# Fitting a minibinder to an alpha/beta hydrolase

This site on an alpha/beta hydrolase from Enterobacterales poses a mixed chemical problem. A strand offers backbone groups that need hydrogen-bond partners, while nearby hydrophobic side chains need shelter from water, and charged residues lie among them.

The target sequence: MIDFDRYVEQAKSYGEWPGGHVEMSSGRVEGLSYRLYRQTAASADVMVVYHGGGVNSAAGYDVLARQLAAEPTLAVCLVDIRGHGDSTGERGTVERPERIWRDVDVILAEMRLRFPLARRHLLGHSSGAGMLLNYLTRYPCEQQADSLILLAPELGPFSGIARDLA

The starting 66-residue minibinder: MRRRRRYRVRVHPVRIDGVEYDVIILEPEDDSGLIIIIIPVEPPFFLDPRMFRLLRPLFRRLRRRR

Co-folded model of the target and the binder:
């Protein structure tokens, strides 16, 4: 059993940033809830962050977002995947994969409106990383991100791909 | 699936406070993006404060590609 209280305590001990004050604001688009963490109104980069399975964006991901936004030119957009947290949609296991993948385009387009000069990056943890891989490989993406960051991804069928040099 | 691309792959083990991670960086040869994968060498694979420290230097690498 994962001890989330211990993780939160550890994250808090590392979560102090050396300067600047990170502000958080909320937004919604097409039924999706997100939180923006940033030090300034204009940012050179925006990183869209997707949570892992079973949890919403509020738990330890707030600590991650604030630590990343300690970089002064980076805005962090922490997203509740449809059916989770404050986003609309059916809870549990019933979901339409294409709807979830389309939501990535929706958020990327929203970030382009809010930060028209910023590069856009995607970050996913665990099952959120798996979702992003499926979006990029199975969905006809209308938006393009400048980078992809996968934290402890669920790489079942992909466990050999990183070593295949594909 | 996109057309096949050639990637420059870097695998860099990093140890922080006794915990080891594999940091895998895939740079497409046409500079069309960047892929970063951070994998703890041993369970558990949940979010770990040490990963936060890994992300900040890697983000600076992303910025330098411009």
């Amino acid at each position: 059993m994962i001890d989330f209280d211990r993780y939160v305590e550890q994250a808090k001990s590392y979560g102090e940033w050396p300067g600047g004050h990170v502000e958080m604001s909320s937004g919604r688009v097409e039924g999706l809830s997100y939180r923006l963490y940033r030090q300034t109104a204009a940012s050179a980069d925006v990183m869209v962050v997707y949570h892992g399975g079973g949890v919403n964006s509020a738990a330890g991901y707030d600590v991650l977002a604030r630590q990343l936004a300690a970089e002064p030119t980076l805005a962090v957009c922490l997203v509740d995947i449809r059916g989770h947290g404050d986003s609309t949609g059916e809870r549990g296991t019933v979901e339409r994969p294409e709807r979830i993948w389309r939501d990535v385009d929706v958020i990327l387009a929203e970030m382009r409106l809010r930060f028209p000069l910023a590069r856009r990056h995607l970050l996913g943890h665990s099952s959120g990383a798996g979702m992003l891989l499926n979006y990029l490989t199975r969905y006809p993406c209308e938006q393009q991100a400048d980078s992809l960051i996968l934290l402890a991804p669920e790489l079942g069928p992909f466990s050999g791909i990183a070593r295949d040099l594909a | 699936m996109r057309r096949r691309r050639r990637y420059r792959v870097r695998v860099h083990p990093v140890r922080i406070d006794g915990v080891e991670y594999d940091v895998i960086i895939l740079e497409p040869e046409d500079d069309s993006g960047l892929i970063i994968i951070i994998i703890p060498v041993e369970p558990p694979f949940f979010l770990d404060p040490r990963m936060f420290r890994l992300l900040r230097p890697l983000f600076r690498r992303l910025r330098r590609r411009r």

Nothing here is measured: every structure and outcome is a prediction. Each round makes substitutions in the working design, the best binder so far.

## Round 1: I38M and R53Q

Problem: Are I38M and R53Q expected to raise or reduce affinity?

Solution: They are expected to reduce it sharply, and are dropped. Binder I38, in the third strand, hydrogen-bonds to the backbone of target L150 and A152 and packs against L151. Binder R53 rests on target Y14. The variant cannot be placed reliably, so contacts cannot show which substitution matters.

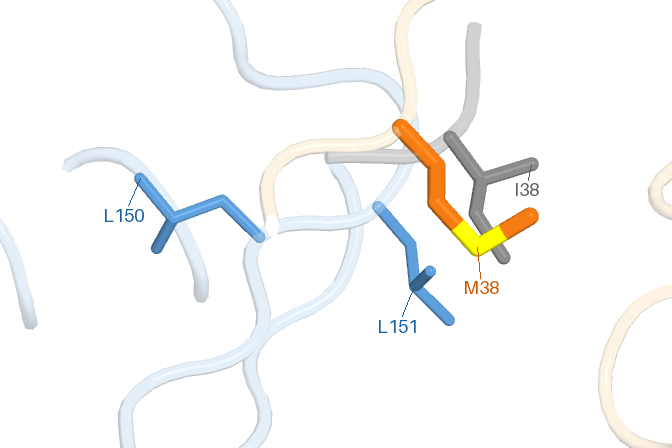
I38M near target L150 and L151, with the old side chain gray, the new one orange and target residues blue. In every panel, a dashed line is a polar contact in that particular model; only those that persist from model to model count as bonds in the text.

## Round 2: F46L

Problem: Does F46L help, hurt or stay neutral?

Solution: It is predicted to be neutral, so F46 stays. The binder shifts, but either loop residue only grazes target H125, suggesting that the aromatic ring adds little here.

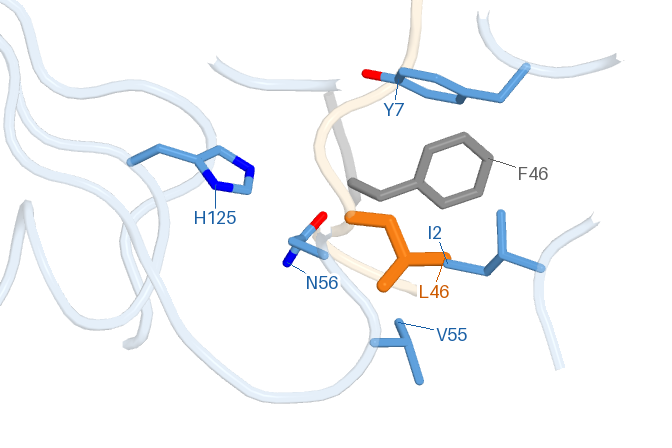
F46L with target I2, Y7, N56 and H125.

## Round 3: M1L and P57R

Problem: What is the predicted effect of M1L with P57R?

Solution: Improvement. Both join the working design. Binder residue 1 still only brushes target T137, and helix residue 57 has no lasting target contact either way. The binder shifts, however: its L47 gains a backbone hydrogen bond to target Y7, and its R50 packs against and hydrogen-bonds to target Y14. The benefit looks indirect and cannot be assigned to either substitution.

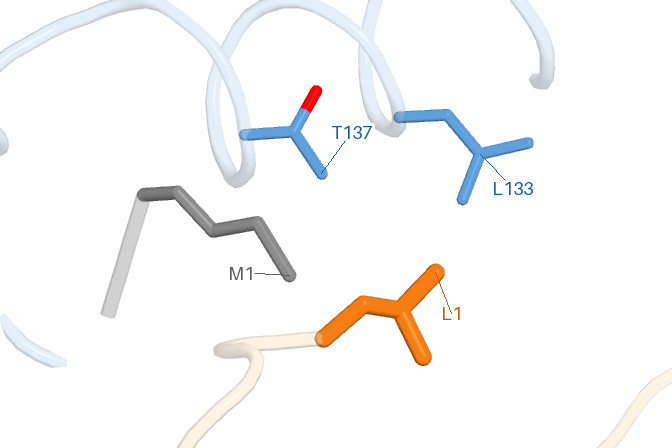
M1L near target L133 and T137, with the old binder laid onto the new pose.

## Round 4: L47Y

Problem: Does L47Y enhance binding?

Solution: No, predicted binding is diminished, and L47 stays. This binder loop leucine nestles against target Y61, L64 and H125. Tyrosine instead meets target F4, Y7 and G60, losing the backbone hydrogen bond to Y7. Binder F45 also loses its bond to target H125. The larger, polar-tipped ring probably fits the leucine's niche poorly.

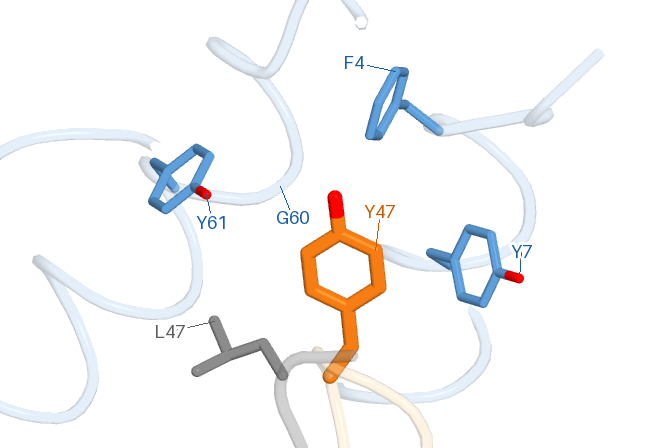
L47Y among target F4, Y7, G60 and Y61, with the old binder laid onto the new pose.

## Round 5: L55W and R60E

Problem: Would L55W with R60E bind more weakly or more strongly than the working design?

Solution: More weakly, by prediction, so neither is kept. On the binder helix, L55 touches target L123 and L151. Tryptophan leaves L123 and reaches target L64, Q67 and L68, hydrogen-bonding to Q67 as the binder shifts. R60E meanwhile forfeits salt bridges to target E16 and E71. Added bulk, reversed charge or both could be responsible.

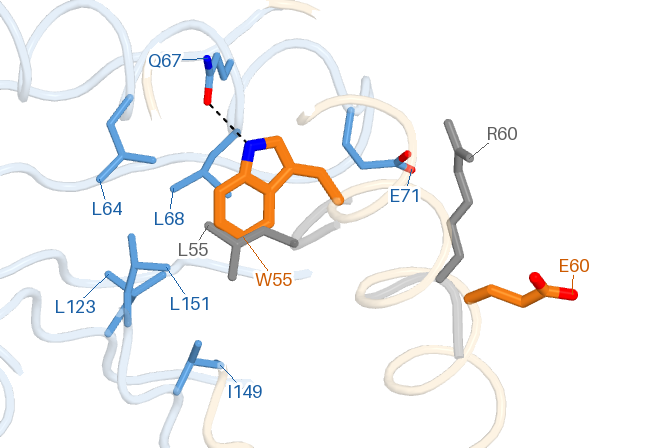
L55W and R60E with target L64, Q67, L68, E71, L123 and L151.

## Round 6: L47T

Problem: After L47T, how does the binder compare with the working design?

Solution: It is predicted to bind worse, and leucine remains. Threonine touches target Y7 and G60 but gives up Y61, L64 and H125, and the loop's backbone hydrogen bonds to target Y7 and H125 disappear. Since a smaller residue suffers much as tyrosine does, leucine's shape and nonpolar character probably both matter.

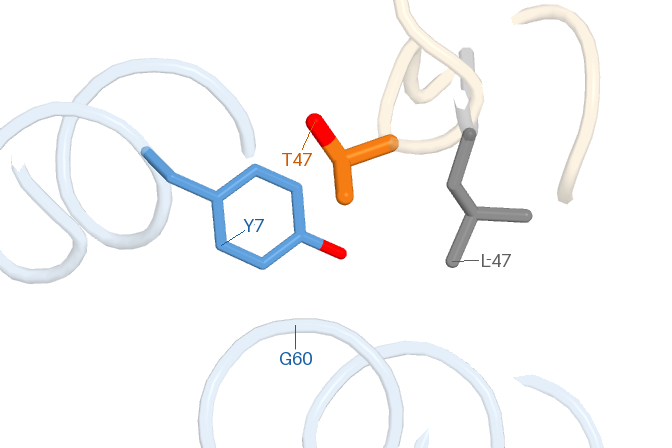
L47T beside target Y7 and G60, with the old binder laid onto the new pose.

## Round 7: F45W

Problem: Is F45W expected to raise or reduce affinity?

Solution: It is expected to do neither, and is not kept. Binder F45 hydrogen-bonds through its backbone to target H125, which tryptophan merely skims. Elsewhere, the binder's own Y7 gains contact with target L165, while binder R56 loses a salt bridge to target E16. Gains and losses may roughly cancel.

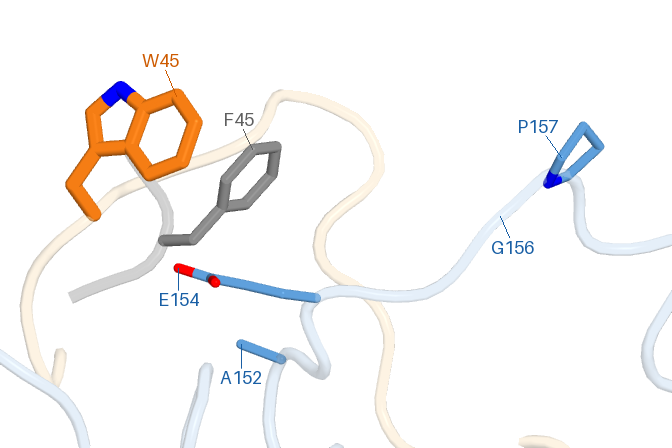
F45W near target A152, E154, G156 and P157.

## Round 8: I36V and R53E

Problem: Do I36V and R53E help, hurt or stay neutral?

Solution: They are predicted to help, and both carry forward. Valine preserves the strand's backbone hydrogen bonds to target L148 and L150 but stops packing against I149, which binder L58 now contacts. R53E gives up steady contact with target Y14. The smaller valine might make room for the binder helix, though neither substitution is tested alone.

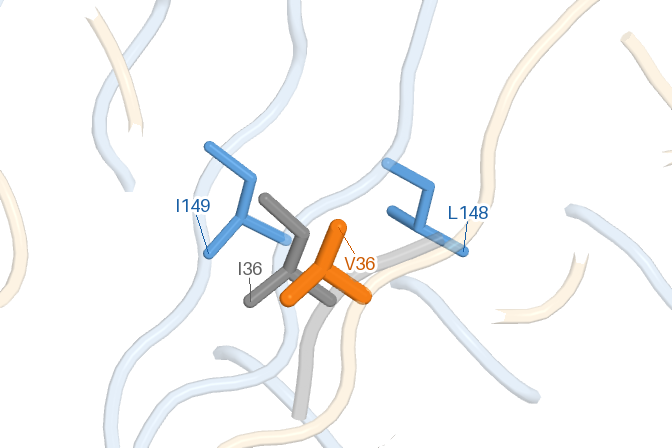
I36V beside target L148 and I149.

## Round 9: D17V

Problem: What is the predicted effect of D17V?

Solution: Decline. It is a large one, so D17 stays. Either residue in this binder loop lies against target Y14, while binder F45 loses its backbone bond to target H125 and some packing appears elsewhere. Aspartate can accept a hydrogen bond from Y14 and valine cannot, but the contacts do not clearly explain so large a drop.

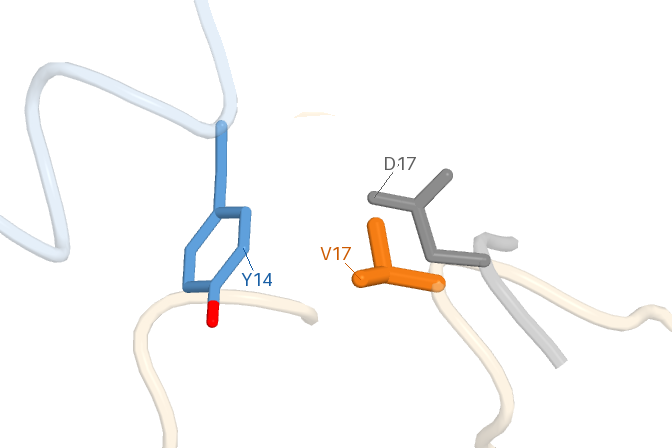
D17V beside target Y14.

## Round 10: I38T

Problem: Does I38T enhance binding?

Solution: No, predicted binding is greatly diminished, and isoleucine stays. Threonine loses the packing against target L151 and the backbone bonds to L150 and A152. The binder shifts, and its L34 unpairs from target D146. Threonine branches like isoleucine but is smaller and polar, so a well-fitted hydrophobic side chain probably holds this strand in place.

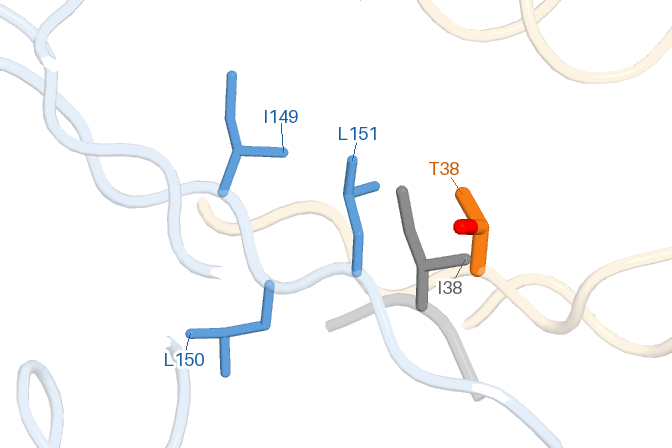
I38T with target I149, L150 and L151.

## Round 11: I37S and M51V

Problem: Would I37S with M51V bind more weakly or more strongly?

Solution: Probably neither: predicted binding is roughly equal, and the pair is dropped. Binder I37 packs against target L150 and P153, whereas serine pairs with the backbone of L148 and L150. Binder L34 loses its own pairing, suggesting that the strand slides into a comparable arrangement. M51V leaves only a glancing contact with target L151.

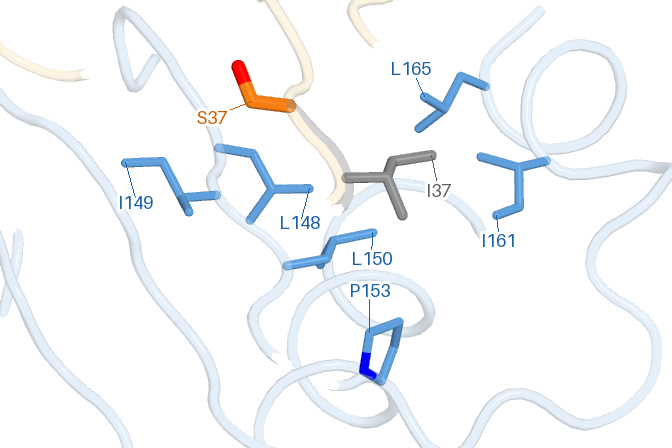
I37S with target L148, L150, P153 and I161.

## Round 12: M51I and R66E

Problem: After M51I and R66E, how does the binder compare with the working design?

Solution: It is predicted to bind far worse, so neither is kept. Binder residue 51 still meets target L151. R66E removes a like-charge pairing with target R119, yet loses the packing and backbone hydrogen bond there. Binder D17 also leaves target Y14, and binder F45 loses its bond to target H125. These losses may outweigh any electrostatic relief, but either substitution could cause them.

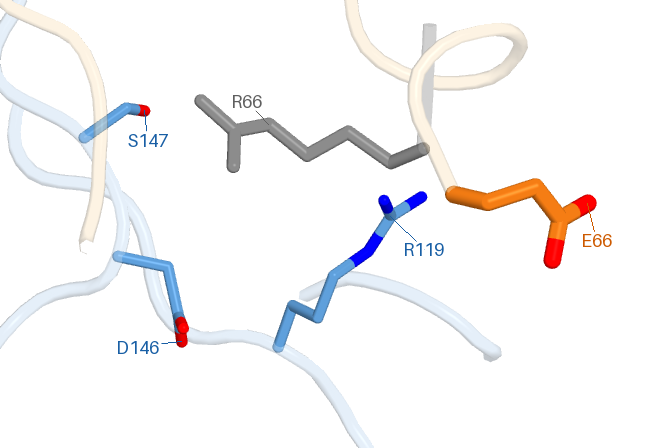
R66E near target R119, D146 and S147.

## Round 13: V36F and R50F

Problem: Are V36F and R50F expected to raise or reduce affinity?

Solution: They are expected to reduce it greatly, and are discarded. Binder F36 touches target L136 and L148 but lacks valine's backbone pairing, and binder L34 unpairs too as the pose moves. R50F loses contact with target Y14. A bulky ring plausibly pries the strands apart, although the helix substitution may contribute.

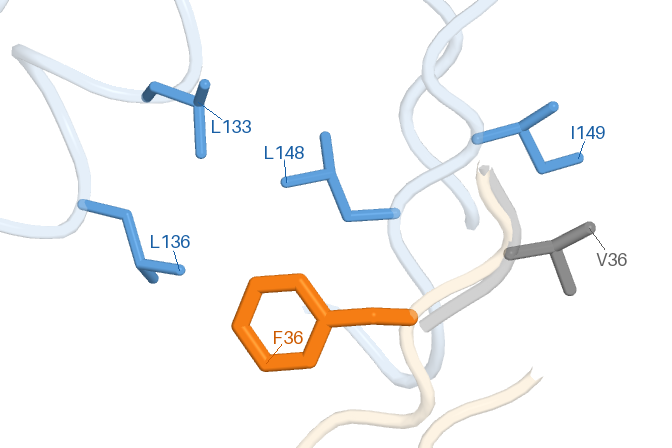
V36F among target L133, L136, L148 and I149.

## Round 14: L34I

Problem: Does L34I help, hurt or stay neutral?

Solution: It is predicted to help, and enters the working design. Isoleucine keeps the backbone hydrogen bonds to target D146 and L148 and adds packing against S147. Side chains that branch next to the backbone generally suit strands, so that preference and the added contact may both contribute.

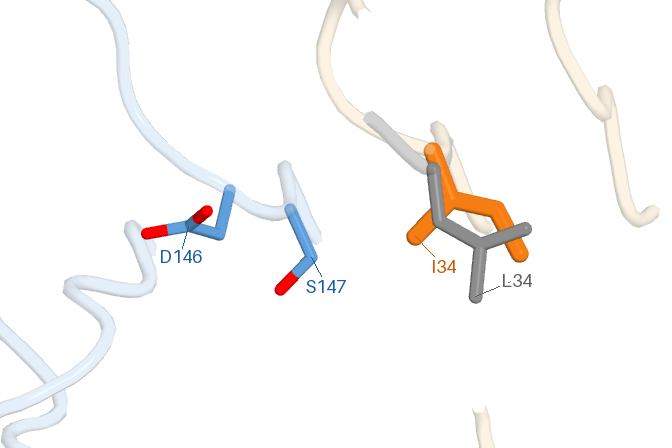
L34I beside target D146 and S147.

## Round 15: R64D

Problem: What is the predicted effect of R64D?

Solution: None. The designs fare about the same, and R64 stays. Neither side chain at this helix position engages the target steadily, which probably explains why reversing the charge is tolerated.

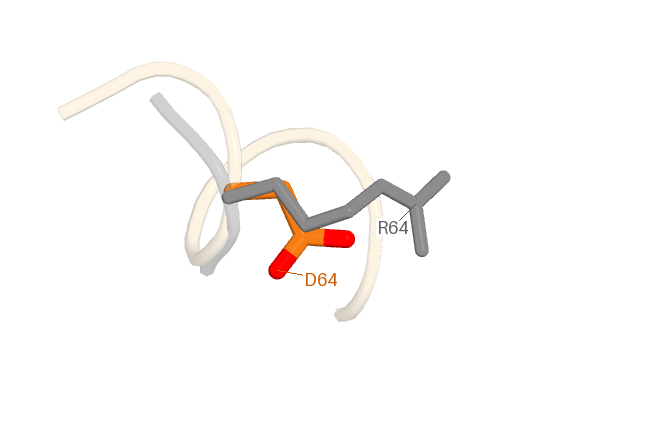
R64D, with no target residue close enough to be drawn.

## Round 16: L47P and L62I

Problem: Do L47P and L62I enhance binding?

Solution: No, predicted binding falls steeply, and both are dropped. Proline retains the backbone bond to target Y7 and touches H125 and L151, but abandons G60, Y61 and L64. L62I turns glancing contacts with target S147 and I149 into packing. Losing binder L47 is the likelier cause given the earlier rounds, though this pair does not isolate it.

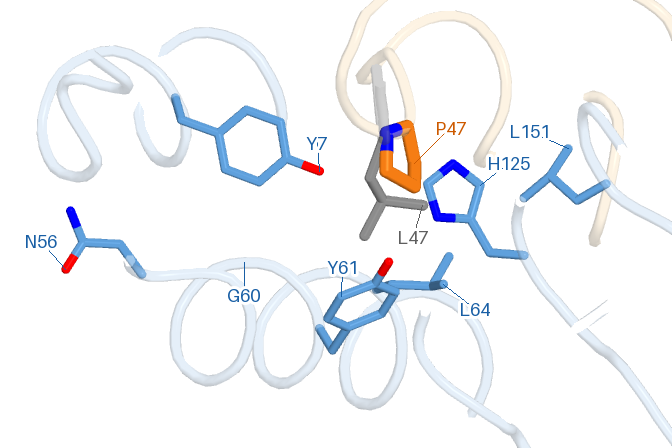
L47P with target Y7, G60, Y61, L64, H125 and L151.

## What this target wants from a binder

The best design emerges from round 14, carries M1L, L34I, I36V, R53E and P57R, and is predicted to bind far better than the start.

Its sequence: LRRRRRYRVRVHPVRIDGVEYDVIILEPEDDSGIIVIIIPVEPPFFLDPRMFELLRRLFRRLRRRR

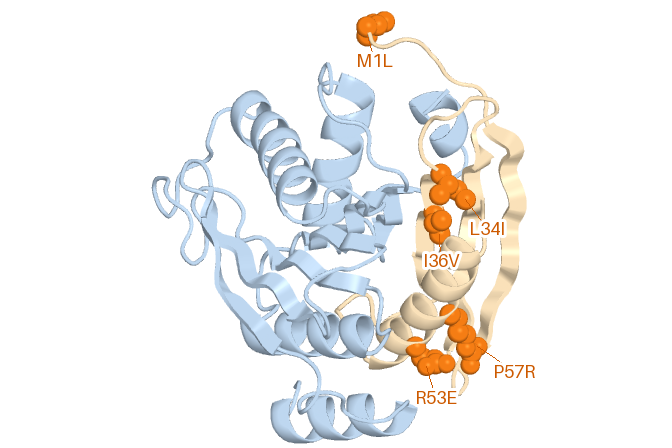
The final complex, with the target pale blue, the binder pale orange and side chains that differ from the start as orange spheres.

The predictions favor a binder strand whose residues 34, 36 and 38 pair with the target backbone from D146 to A152. Branched hydrophobic side chains suit it: isoleucine at 34 and 38, and valine or isoleucine at 36. In the binder's loops, they favor leucine at 47 against target Y61, L64 and H125, and aspartate at 17 beside target Y14.

The binder helix supplies hydrophobic packing through F52, L55 and F59, and salt bridges from R60 and R63 to target E71, though none of these is tested alone. Binder positions 45, 46 and 64 tolerate the substitutions tried.

The predictions argue against replacing binder L47, making residue 38 small and polar, or putting valine at 17. Less certainly, because the substitutions come in pairs, they disfavor aromatic bulk at 36, 50 or 55 and negative charge at 60 or 66.